The target is a PqqD family protein from Paracoccaceae.

Target sequence: MSKNKFEVPSESIVHEEFDGDLVILNLETGQYFGLNLTASLIWNALMQGASADSLASINGISSTLQSFITRLVDLGLVVETTSPGTQPDPVLKKSLEDASAAPDLEIYDDLSDLILADPIHDVDNAEGWPKMPGQS

Starting nanobody, numbered sequentially along the chain: QVQLQESGGGLVQAGGSLRLSCAASGSISSAFGVGWYRQAPGKQRELVAAITFNRYAMYANSVKGRFTISRDNAANTVYLQMNSLKPEDTAVYYCNVDLSFRPGSGLDYWGQGTQVTVSS

All structures and outcomes here come from computer prediction, and none is measured in an experiment.

## Variant 1

We begin in the binder's CDR2 with M58F, and predicted affinity is about unchanged. Methionine and phenylalanine both rest against target L114 and L116. The pose shifts, however, and binder Y56 and K64 lose their contacts with target L116. The starting design remains the parent, our best so far.

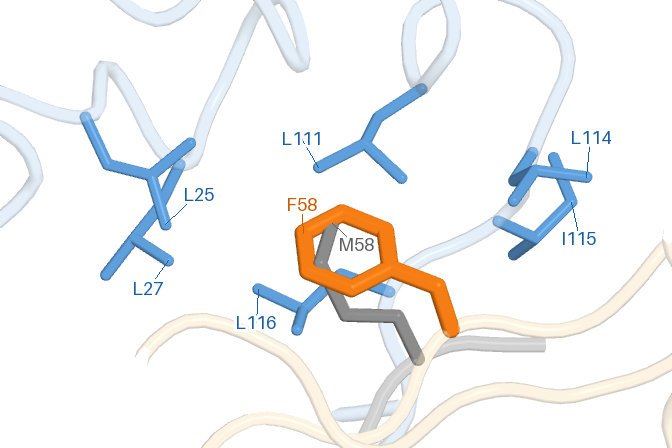
M58F near target L111, L114 and L116, with the old side chain gray, the new one orange and target residues blue. Each close-up shows one of several predicted models, with close polar atoms joined by dashes; only those that persist from model to model count as bonds in the text.

## Variant 2

F32I/R55M/Y59W/F101P is a far poorer predicted binder, with no reliable placement on the target. In the parent, binder F32 in CDR1 meets target F18 and Y32, while binder F101 in CDR3 covers a patch including target V23, Y32 and Y108. Removing both rings and R55's positive charge could be costly, but we cannot single out a replacement.

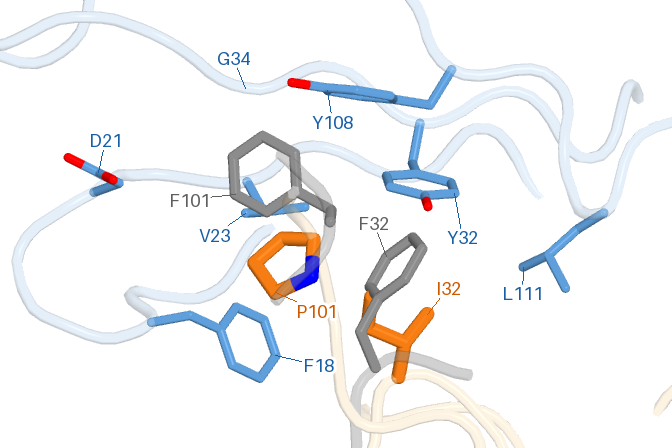
F101P and F32I with target F18, V23, Y32 and Y108.

## Variant 3

S100T, in CDR3, leaves predicted affinity essentially level. Serine only grazes target D19, and so does threonine, whose extra methyl group seems to find little use.

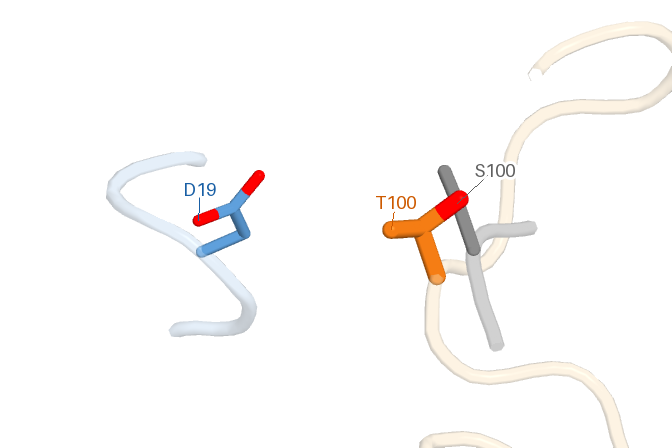
S100T beside target D19.

## Variant 4

T52I/R55D/A57T/M58L scores about even with the parent. The pose moves, and binder I52 reaches target L25 as well as L111. Meanwhile, binder D55 puts a negative charge beside target E16, where arginine made a salt bridge, and position 57 loses its backbone hydrogen bond to target A117. Gains and losses may cancel, and the parent stays.

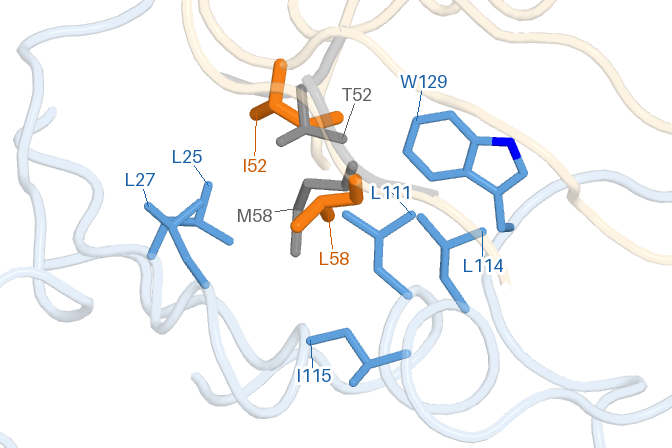
M58L and T52I near target L25, L27, L111 and L114, with the old binder overlaid on the new pose.

## Variant 5

With R55Y/Y56E/R102K/L107V, predicted affinity falls sharply. The model cannot settle on a pose, so we have only the old contacts to go on. Binder Y56 lay against target V14, L27 and L116, a greasy setting that should suit glutamate poorly. The arginines that paired with target E16, D21 and E106 are also replaced, so the cause is uncertain.

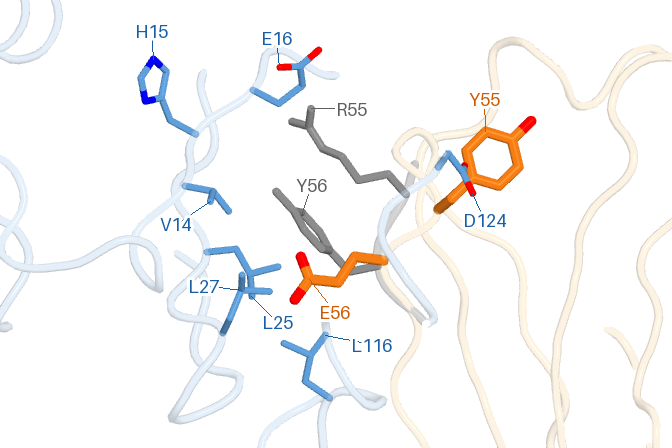
Y56E and R55Y overlaid on the parent's pose, near target V14, E16, L27 and L116.

## Variant 6

S30A/F32Y/F53W/A57P scores far below the parent and yields no dependable complex. Binder F53 normally lies across the target strands carrying E16, F18, V23 and L25, and tryptophan needs more room. Proline lacks the amide hydrogen, which could disturb the backbone pairing of binder position 57 with target A117. This variant cannot separate these possibilities.

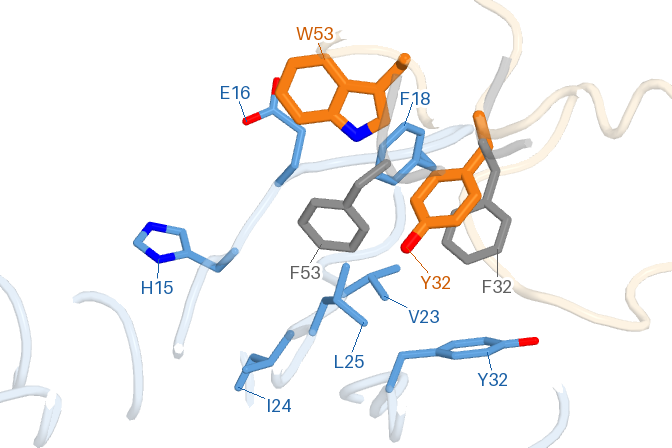
F53W and F32Y overlaid on the parent's pose, with target E16, F18, V23, L25 and Y32.

## Variant 7

A31K, in CDR1, is predicted to bind much worse, and no trustworthy pose emerges. The original alanine only brushes target F18, so the contacts do not explain a loss this large.

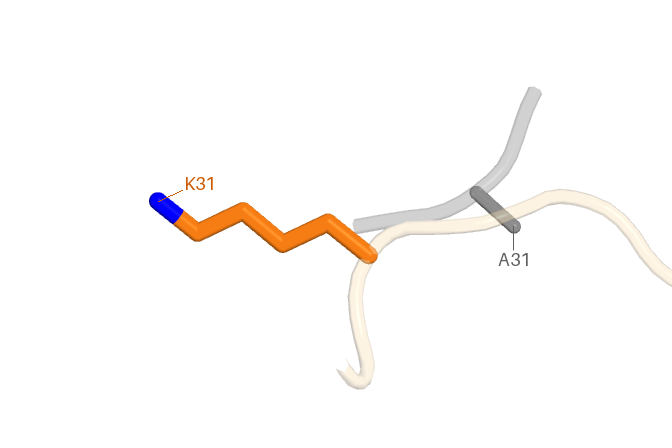
A31K overlaid on the parent's pose, with no target residue near enough to draw.

## Variant 8

Predicted affinity is lower for Y56M. Methionine keeps target L116 and reaches P119, but gives up V14 and L27. A broad, rigid ring probably spans this nonpolar patch better than a flexible chain does.

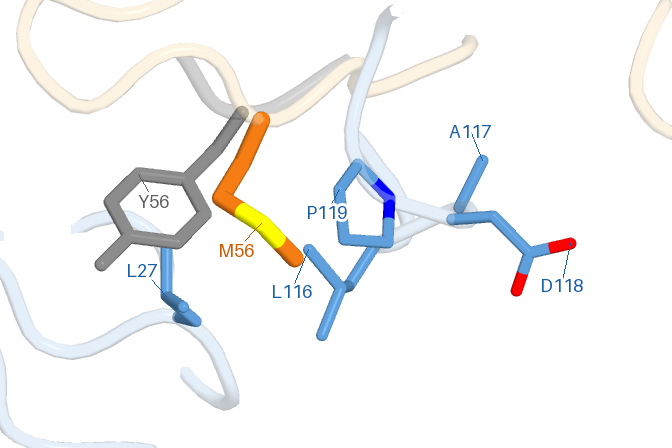
Y56M near target L27, L116 and P119, with the old binder overlaid on the new pose.

## Variant 9

F53P brings a steep fall in predicted affinity, leaving no credible pose. The phenylalanine covered target V14 through E16, F18, and V23 through L25. Proline cannot fill that space and may also distort CDR2.

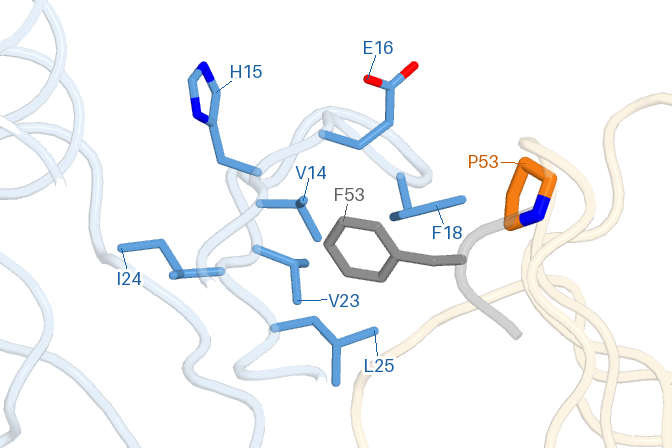
F53P overlaid on the parent's pose, with target V14, E16, F18, V23 and L25.

## Variant 10

F53W is predicted to bind about as well as the parent, which stays. In a shifted pose, tryptophan retains target E16, F18, V23 and L25 and hydrogen bonds to the E16 backbone, though it leaves V14, H15 and I24. The site appears to accept either large aromatic, so this replacement alone does not account for variant 6.

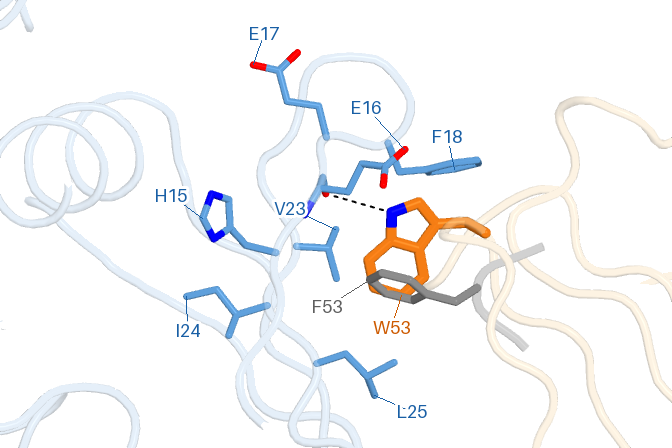
F53W with target E16, F18, V23 and L25.

## Variant 11

T52V is a better predicted binder and becomes the parent. Valine has threonine's shape, with a methyl in place of the hydroxyl. It keeps target L111 and adds L25, and a wholly nonpolar side chain plausibly sits more comfortably between leucines. The gain comes even though binder F53 loses target I24 and binder N54 loses target F18.

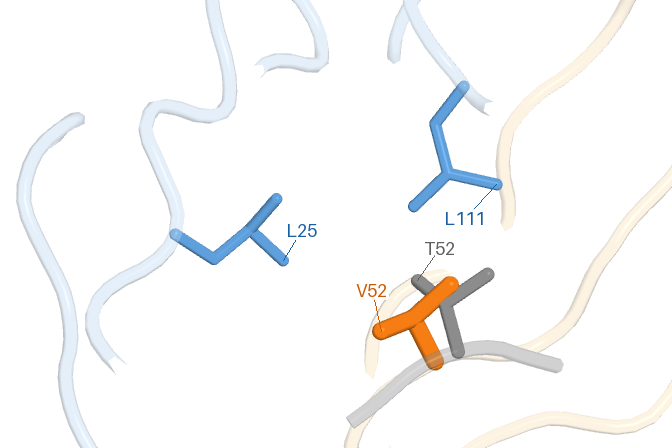
T52V with target L25 and L111.

## Variant 12

On this parent, M58L/F101Y makes little difference to predicted affinity, and neither replacement is kept. As the pose shifts, binder L58 adds target I115. Binder Y101 preserves the phenylalanine's contacts, reaches target F18 and hydrogen bonds to D21. Extra contacts need not mean a predicted gain.

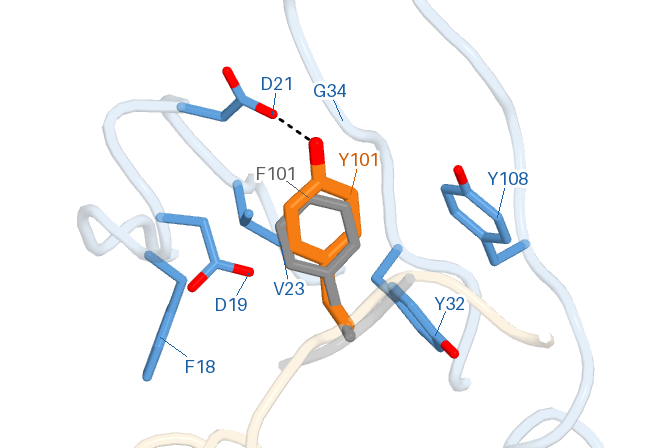
F101Y near target F18, D21, Y32 and Y108, with the old binder overlaid on the new pose.

## Variant 13

A31I/F101L scores below the parent. The pose changes, and binder I31 meets target W129. Binder L101 holds target V23 and Y108 but loses D21, Y32 and G34. The missing ring is a likely cause, although position 31 may contribute.

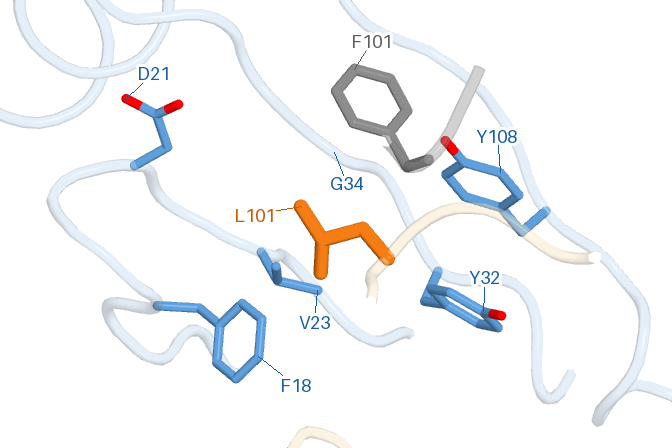
F101L with target D21, V23, Y32, G34 and Y108.

## Variant 14

For F32L/F53N/A57G/M58W, predicted affinity is far lower, and the binder finds no convincing position. The rings that flanked target F18 are gone, and small, polar asparagine seems a weak partner for target V23 and L25. Flexible glycine and bulky tryptophan may add to the loss.

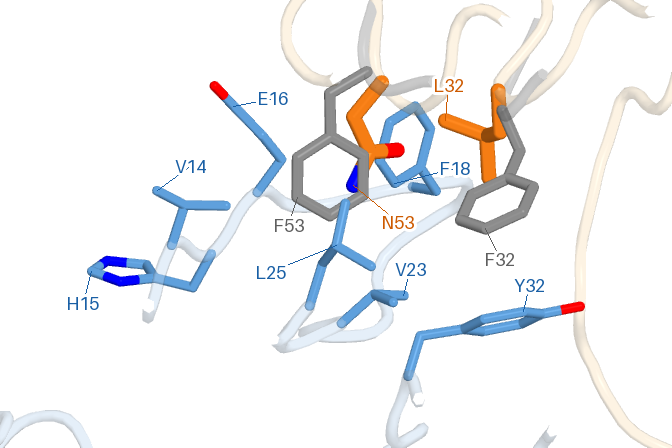
F53N and F32L overlaid on the parent's pose, with target F18, V23, L25 and Y32.

## Variant 15

Predicted affinity rises with Y56F/M58F, and both replacements join T52V in the parent. Binder F56 keeps target V14 and L27 but not L116, while binder F58 still meets target L114 and L116. Binder V52 loses target L25, so added contacts do not explain the gain. Shedding the hydroxyl may suit these nonpolar surroundings. M58F alone was neutral on the starting design, but Y56F is untested alone, so the credit belongs to the pair.

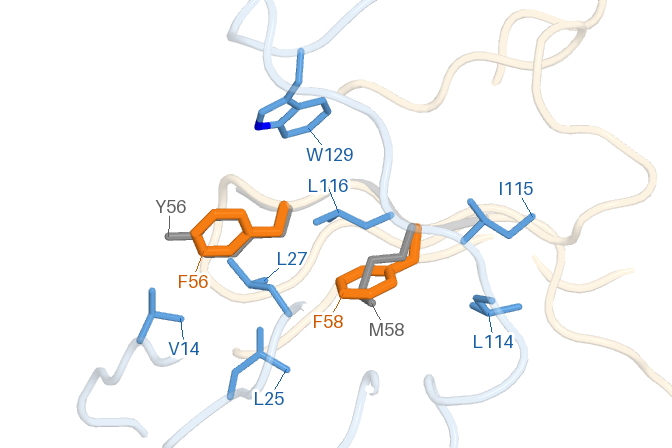
M58F and Y56F with target V14, L27, L114 and L116.

## Variant 16

F32Y is a poorer predicted binder than the parent. The binder's ring still touches target F18 and Y32, and binder R102 even gains a hydrogen bond to target Y108. The contacts leave the drop unexplained, though burying the new hydroxyl may carry a cost.

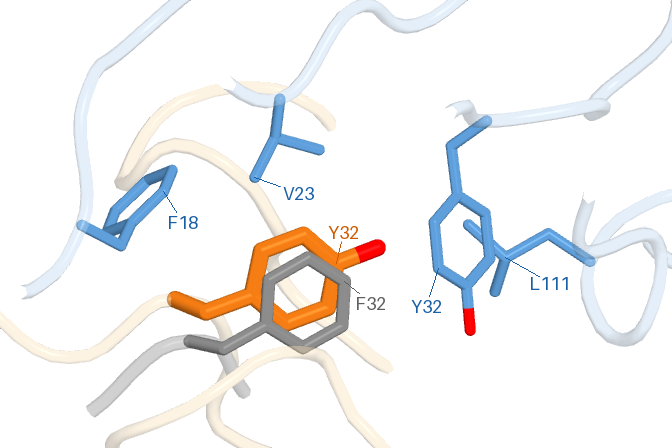
The binder's F32Y with target F18, V23, Y32 and L111.

## Variant 17

A31P/A57S/L99K/S100T scores above the parent, and all four replacements are kept. Binder P31 still just grazes target F18, and binder S57 preserves the backbone hydrogen bond to target A117. In CDR3, K99 now brushes target F18, and T100 settles against target D19. Proline might steady CDR1, and lysine might suit this acidic target. S100T alone was neutral earlier, and no replacement can be credited individually.

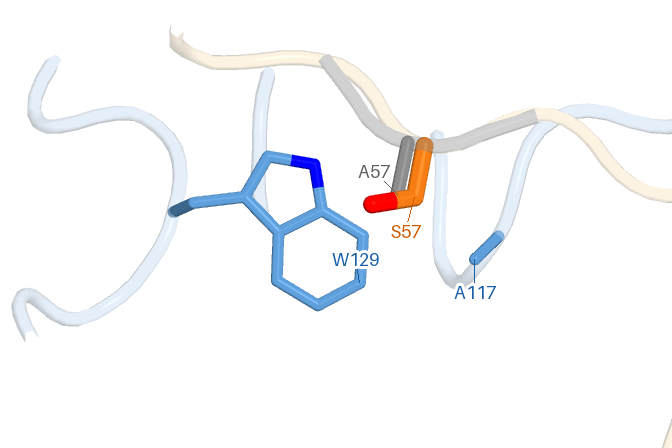
A57S with target A117 and W129.

## What this target wants

The best design is variant 17, A31P/T52V/Y56F/A57S/M58F/L99K/S100T relative to the start. It is a far better predicted binder than the starting nanobody, with a confidently modelled interface.

Its sequence: QVQLQESGGGLVQAGGSLRLSCAASGSISSPFGVGWYRQAPGKQRELVAAIVFNRFSFYANSVKGRFTISRDNAANTVYLQMNSLKPEDTAVYYCNVDKTFRPGSGLDYWGQGTQVTVSS

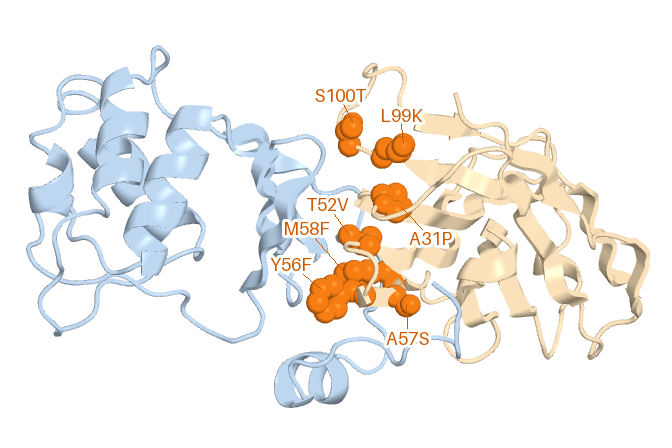
The whole final complex, with the target pale blue, the binder pale orange and side chains that differ from the start as orange spheres.

The predictions favor aromatic rings against the target's strands. Binder F53 covers target F18, V23, L25 and their neighbors, and tryptophan is tolerated there. Binder F101 lies against target V23, Y32, G34 and Y108, where tyrosine also appears acceptable. Binder position 32, against target F18 and Y32, does better with phenylalanine than tyrosine.

They also favor nonpolar side chains in CDR2: valine at 52 against target L111, and phenylalanines at 56 and 58 across target V14, L25, L27, L111, L114 and L116. Alongside these, binder S57 and Y59 keep backbone hydrogen bonds to target A117 and I115, supported by framework L47, N61 and K64. Binder R102 retains its salt bridge to target D21, whereas the bridge from binder R55 to target E16 is absent from the best design.

The predictions argue against lysine at binder position 31, tyrosine at 32, proline at 53 and methionine at 56. More broadly, every variant that removes the ring at 32, 53, 56 or 101 is predicted to bind worse, although many of those carry other replacements too.